The target was a GNAT family N-acetyltransferase from Streptomyces.

Target sequence: MLFDDQGCGIGLKVMRYEFAAARGDAYDDNWLVVRGEVVTPEGRRTFTEPCLLTDEARRLSAWLREAAADGGAPAVLDFIEPTLTFRRVPEGVRVGLAHAGPGLPDAVDVRVGPAGLLRAADAWDAELAPFPAR

Starting nanobody, numbered sequentially along the chain: EVQLVESGGGLVQPGGSLRLSCAASGFKFRKQRMSWVRQAPGKGLEWVATISASGGLTDYVDSVKGRFTISRDNAKKSLYLQMNSLRAEDTAVYYCAKYSRRSNEVYYRGQGTLVTVSS

Here is the predicted structure of the unmutated complex.
Amino acid sequence: MLFDDQGCGIGLKVMRYEFAAARGDAYDDNWLVVRGEVVTPEGRRTFTEPCLLTDEARRLSAWLREAAADGGAPAVLDFIEPTLTFRRVPEGVRVGLAHAGPGLPDAVDVRVGPAGLLRAADAWDAELAPFPAR
Amino acid sequence: EVQLVESGGGLVQPGGSLRLSCAASGFKFRKQRMSWVRQAPGKGLEWVATISASGGLTDYVDSVKGRFTISRDNAKKSLYLQMNSLRAEDTAVYYCAKYSRRSNEVYYRGQGTLVTVSS
């Protein structure tokens, strides 16, 4: 979803809820298993982790849109699980991956403007559509 | 600051029982899955058990299934490990931890509590 004009960056997909059946717990019911595909000049790496709650995933969508609009998005977006972080940088976004698993870079800088951020937010919303808060 | 403080370890004979405790502070304990990991003398870290945020879902390494029970008390911000039918191979330092099984990464842990199972 966040790629520069050279095809480097990160793609995120939502694979499933961590636990298939809802059990009535606001947190257990809402962990999402996320697959990341990280592309750098050095190659392609992946991770799969139960690392975003449904409300955190929606915060990422909102953060991308606010960053695109220069609308006061926080400089850093982080989550309960340390797998992913997002930081505004002058030319786009730095995606922190230091805790995403072995073989991944500590971070990926994605050179992306406002239009690219909005496209990323739209793509992420599409990934989230089957996974409402429950 | 995240703090995890383990207690309840000691010397026990084979077939005995111990209950480990972990007091947590400095983070949103209620929201997170938690784990026990252990390190036998001269060995690497081994994942032992994981419990979901609510406590309703648990998983265990095969060698301890049926003998160990992980539990939590979210009101007291505490994590527990009931260890029954202890064996010599259970001898290790036990850590309360935030741990990823997929990456085999310990994000944070306490100082640990020593369990020695010996005749």

None of these binders was made or assayed; all structures and binding effects are predictions.

In the first mutant, Q32K was predicted to leave the binder's hold on the target looser than that of the starting design. Binder Gln32, in CDR1, had rested against target Ile80, and a longer, charged side chain may have been ill suited to that hydrophobic neighbour. The mutant could not be placed reliably on the target, and the starting design remained the template for further swaps.

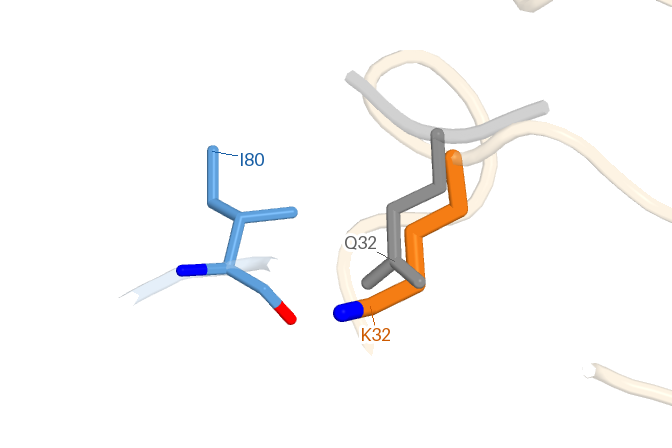
The Q32K swap beside target Ile80, with the old side chain in gray, the new one in orange and the target in blue. These views use one predicted model apiece and draw its polar contacts as dashes; the description keeps to bonds found in a majority of the models.

Together, K31Y and Y107A left the nanobody about as good a predicted binder as the template. In CDR1, Tyr31 preserved the lysine's packing against target Tyr27 and Ile80 and added a hydrogen bond from its backbone to target Trp31. In CDR3, Ala107 gave up the tyrosine's contacts with target Pro82 and His99. Gain may have offset loss, although the binder also sat differently on the target. Neither swap was kept.

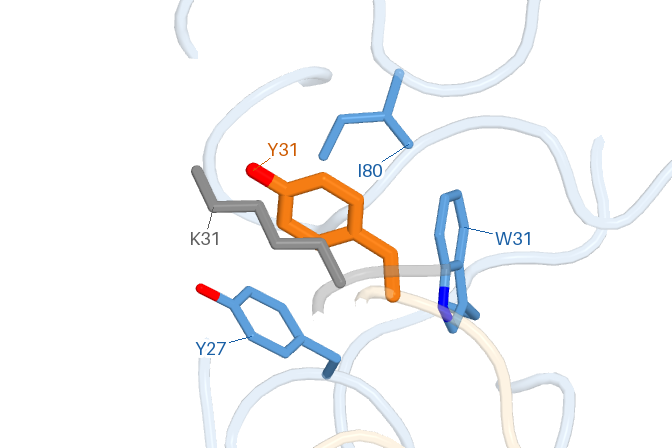
The K31Y swap with target Tyr27, Trp31 and Ile80.

Introducing Q32S and A53N greatly raised the binder's predicted affinity, and this mutant became the template. The shorter Ser32 no longer made steady contact with target Ile80. In CDR2, Asn53 retained the alanine's backbone hydrogen bond to target Asp28, lay against target Tyr27 and hydrogen-bonded to target Trp31, which binder Arg33 now also touched. This mutant alone could not show which swap was responsible.

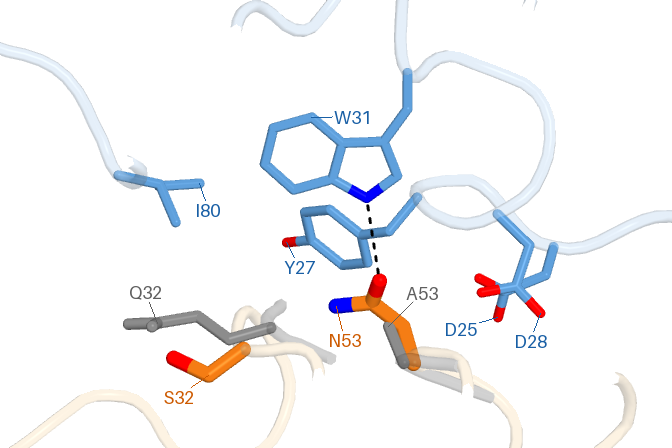
The A53N and Q32S swaps with target Asp25, Tyr27, Asp28, Trp31 and Ile80.

The computed effect of S54D with L57S, judged against the new template, was a large reduction in binding, and the pair was dropped. In CDR2, Ser54 had lain against target Asp25 and hydrogen-bonded to target Asp28 through both backbone and side chain, while Leu57 covered target Phe19 and Arg23. No dependable complex emerged. An aspartate beside two acidic residues would plausibly be repelled, and serine offers little of leucine's nonpolar surface.

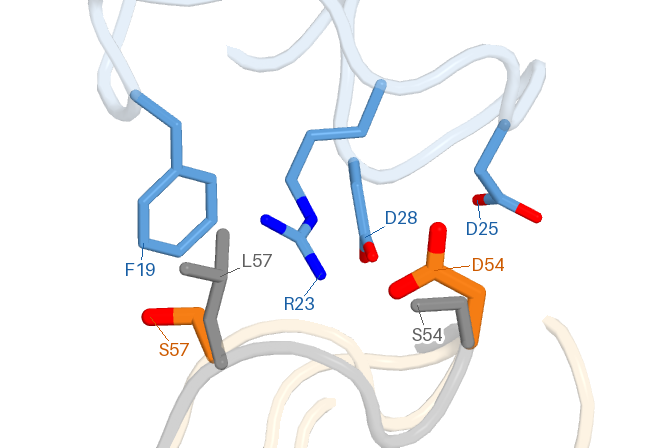
The S54D and L57S swaps, superimposed on the template's pose, with target Phe19, Arg23, Asp25 and Asp28.

R102H, within CDR3, was predicted to strongly disfavor binding and was not retained. Binder Arg102 had stretched along target Thr48 and Glu49, hydrogen-bonding to the Thr48 backbone, despite the nearby positive charge of target Arg16. Histidine, shorter and mostly neutral, should have eased that repulsion, yet the mutant had no well-defined position on the target. The arginine's contacts apparently outweighed its electrostatic cost.

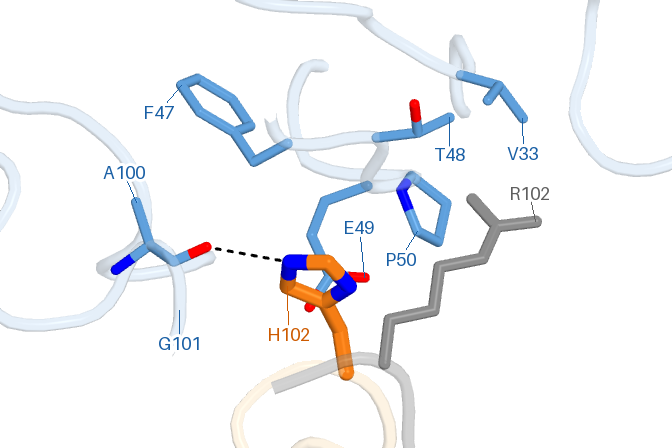
The R102H swap among target residues including Thr48, Glu49 and Pro50.

According to the model, S52I with L57V probably impaired recognition of the target severely, so the template stood. In CDR2, Ser52 had touched target Phe19 and hydrogen-bonded to target Asp28, and Leu57 had spanned target Phe19 and Arg23. Isoleucine replaces the hydroxyl with branched bulk, and valine has less reach than leucine. Either could have disturbed this patch, but the mutant's own contacts were too uncertain to read.

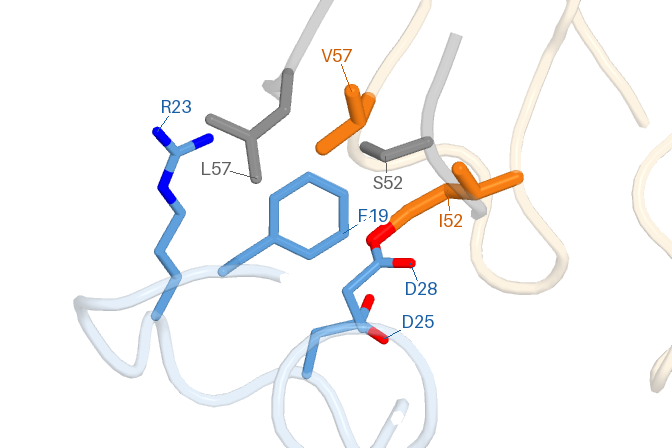
The S52I and L57V swaps with target Phe19, Arg23, Asp25 and Asp28.

S54N alone left the binder's modelled hold far looser than the template's, and it was discarded. No trustworthy arrangement of the two proteins was found. Although asparagine is neutral and can donate hydrogen bonds, it evidently did not stand in for binder Ser54 beside target Asp25 and Asp28. This suggested that the size and geometry of the serine mattered even when no charge was introduced.

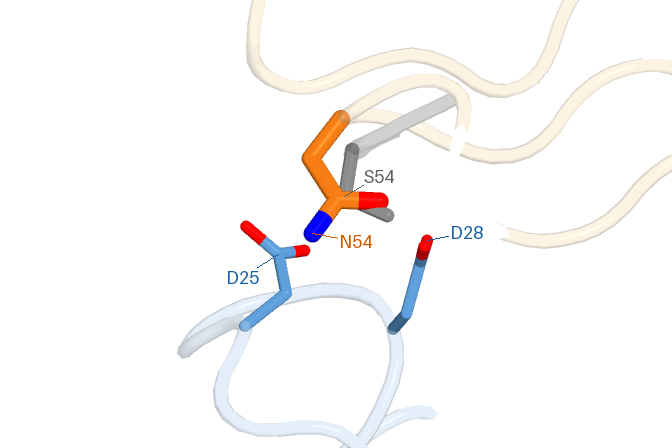
The S54N swap with target Asp25 and Asp28.

S54D combined with R102I left the nanobody a much weaker binder in the prediction, with no settled binding mode, and neither swap was adopted. The first again put a carboxylate where the serine had bonded to target Asp28. The second removed the arginine that had bonded to the backbone of target Thr48 and lain along target Glu49. Both positions had already proved sensitive to single swaps, so the loss could not be apportioned.

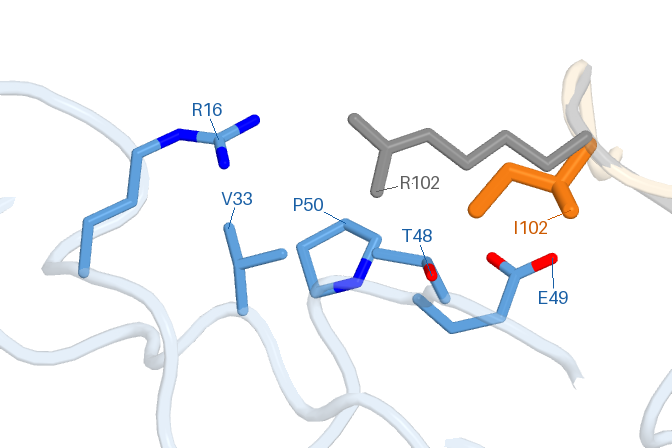
The R102I swap, superimposed on the template's pose, with target Arg16, Val33, Thr48, Glu49 and Pro50.

Introducing Y107Q into CDR3 sharply lowered the expected affinity, leaving the template unchanged. Binder Tyr107 had leaned on target Pro82 and His99, two rings that suit a flat aromatic partner, and the glutamine mutant could not be positioned with confidence. The tyrosine therefore seemed important in this binding mode. Its earlier replacement by alanine had been tolerated, but alongside K31Y and in a different orientation.

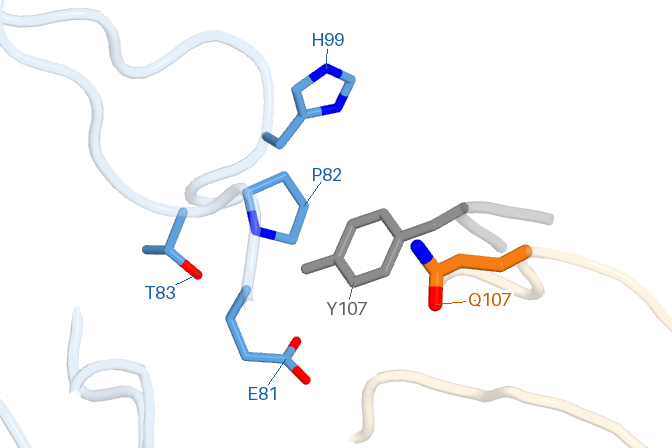
The Y107Q swap with target Glu81, Pro82, Thr83 and His99.

The effect of N53R on predicted binding was a large reduction, and the swap was set aside. Binder Asn53 had fitted among target Tyr27, Asp28 and Trp31. A positive charge might seem to suit this acidic neighbourhood, but the arginine mutant gave no credible complex, perhaps because so long a side chain could not fit while CDR2 stayed close to the target.

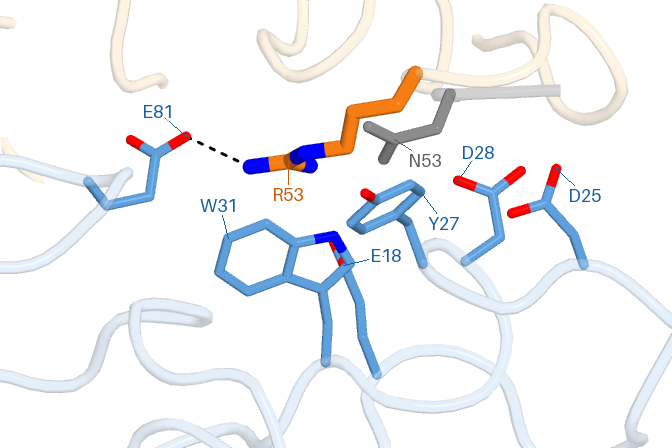
The N53R swap among target residues including Tyr27, Asp28 and Trp31.

R102K, within CDR3, strongly disfavored binding in the model and was not carried forward. Lysine preserved the positive charge, yet the binder's placement became uncertain. Charge alone thus seemed insufficient at this position. As with histidine, the likely deficit was the long reach and flat, hydrogen-bonding guanidinium group that arginine had presented to target Thr48 and Glu49.

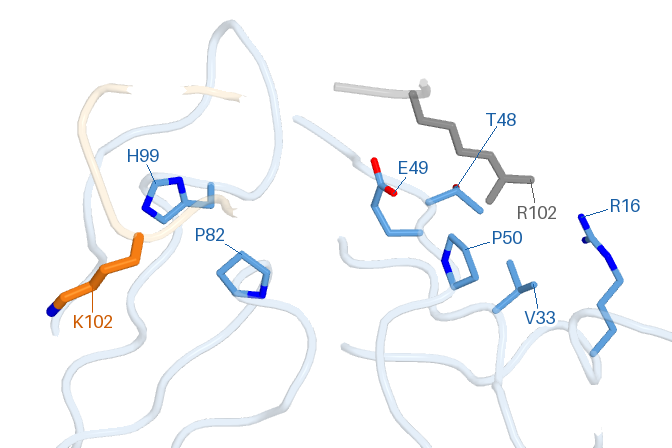
The R102K swap, superimposed on the template's pose, among target residues including Arg16, Thr48, Glu49 and Pro50.

By the model's estimate, R30G with S103T probably did great harm to recognition, and both were dropped. In CDR1, Arg30 had formed a salt bridge with target Asp25 and rested on target Tyr27, neither of which glycine can do. In CDR3, the backbone of Ser103 had hydrogen-bonded to target Glu49, and a branched threonine might have altered the loop's shape. No reliable structure was available to separate these possibilities.

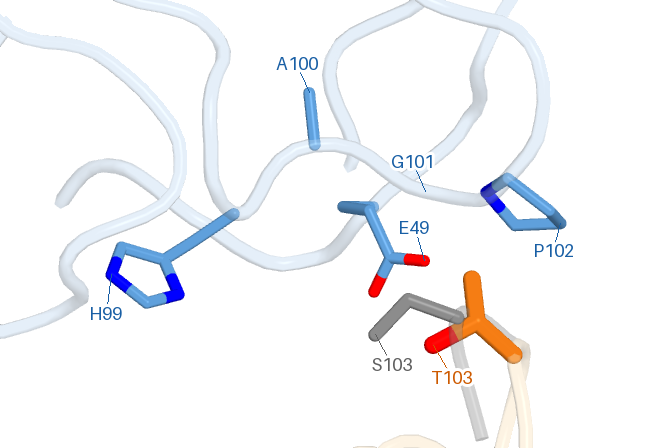
The S103T swap with target Glu49, His99, Ala100, Gly101 and Pro102.

N53A was predicted to leave the binder's hold tighter, and this mutant became the template. Binder Ala53 kept the backbone hydrogen bond to target Asp28 but lost the asparagine's contacts with target Tyr27 and Trp31. Elsewhere, the backbone of binder Lys31 gained a hydrogen bond to target Trp31, while binder Arg33 parted from that tryptophan and binder Arg102 lost its bond to target Thr48. These contacts did not clearly explain the gain. Because the swap restored the original alanine, however, it isolated Q32S as the source of the earlier improvement.

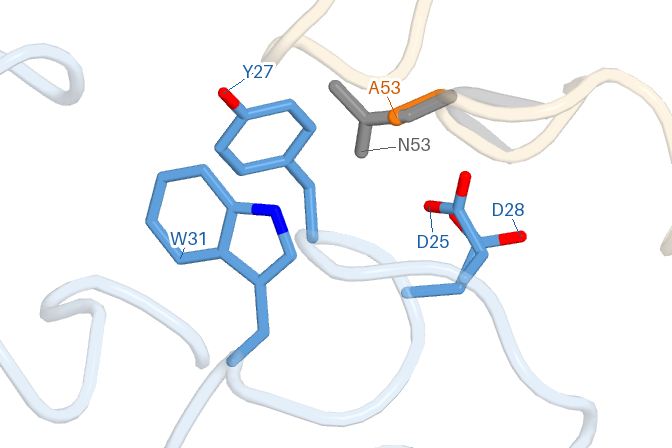
The N53A swap with target Asp25, Tyr27, Asp28 and Trp31.

R30Y left the nanobody a far weaker predicted binder than this template and was rejected. Binder Tyr30 still lay against target Tyr27, as the arginine had, but the salt bridge to target Asp25 was gone. With the packing preserved, the result pointed to charge pairing as the main contribution of this CDR1 position.

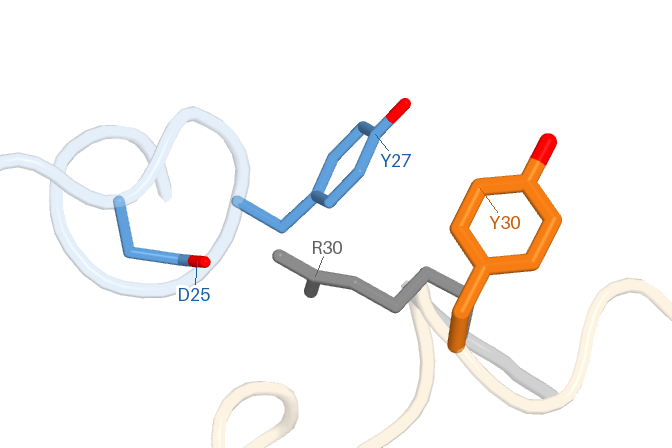
The R30Y swap with target Asp25 and Tyr27.

Introducing S32F and S54F greatly lowered the computed affinity, and the template kept both serines. Binder Ser32 had only grazed target Ile80, whereas binder Ser54 had sat against target Asp25 and bonded to target Asp28. The mutant yielded no convincing complex. Phenylalanine could have crowded either site, and at position 54 it also removed a hydroxyl that partnered a carboxylate.

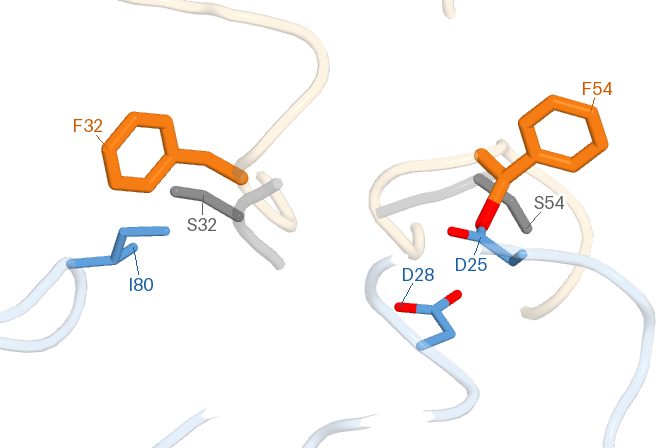
The S54F and S32F swaps with target Asp25, Asp28 and Ile80.

Judged against the template, the predicted effect of L57E with Y107Q was a large reduction in binding, and neither was kept. Binder Glu57 still touched target Phe19 and now formed a salt bridge with target Arg23, while binder Gln107 reached target Pro82 but not His99. Binder Lys98 gained a hydrogen bond to the backbone of target Ile80, and binder Lys31 lost its bond to target Trp31. The new polar contacts did not rescue the mutant, but since Y107Q had been damaging alone, the effect of L57E remained unresolved.

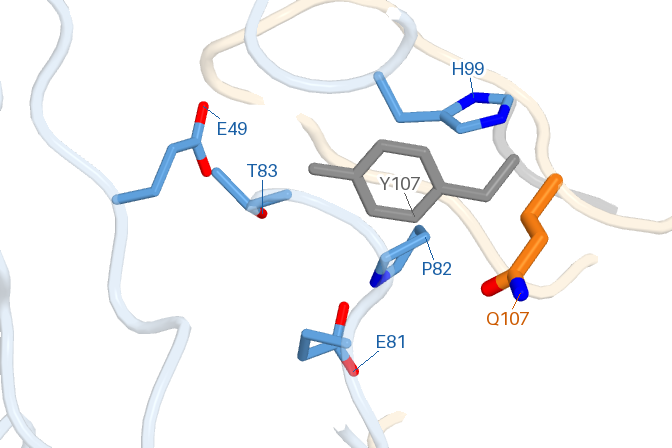
The Y107Q swap with target Glu49, Glu81, Pro82, Thr83 and His99.

The best design overall differed from the start only by Q32S. It was predicted to bind far better, and its interface was modelled with confidence.

Final sequence: EVQLVESGGGLVQPGGSLRLSCAASGFKFRKSRMSWVRQAPGKGLEWVATISASGGLTDYVDSVKGRFTISRDNAKKSLYLQMNSLRAEDTAVYYCAKYSRRSNEVYYRGQGTLVTVSS

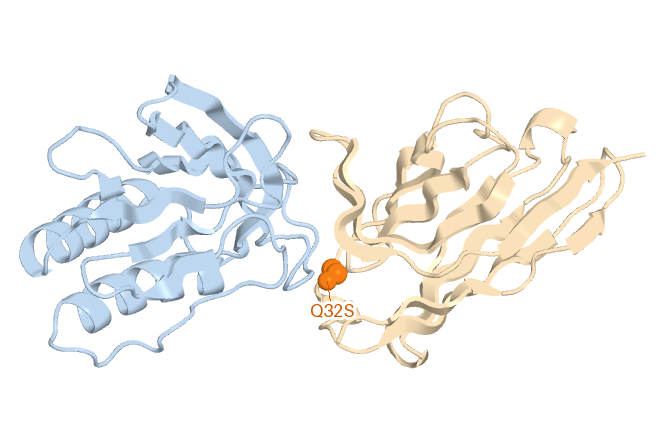
The final complex, with the target in pale blue, the binder in pale orange and the side chain changed by Q32S as orange spheres.

Overall, the predictions favored a binder that met this target's acidic residues with positive charges and small hydrogen-bond donors. Binder Arg30 paired with target Asp25, binder Arg33 with target Glu18 and Glu81, and binder Lys98 with target Glu81, although only the first of these positions was varied. In CDR2, compact Ser52, Ala53 and Ser54 converged on target Asp28, and Leu57 supplied nonpolar contact with target Phe19 and Arg23. In CDR1, Lys31 lay against target Tyr27 and Ile80, and serine was preferred at position 32 despite making almost no contact, possibly because a small residue let the loop settle.

In CDR3, the predictions favored arginine specifically at position 102, against target Glu49 and Pro50, and an aromatic Tyr107 against target Pro82 and His99. Binder Ser100 and Glu105, never varied, hydrogen-bonded to target Glu49 and His99, respectively. The changes to avoid, on this evidence, were larger side chains at binder positions 32, 53 and 54, loss of the positive charge at 30, glutamine at 107, and even a conservative replacement of Arg102.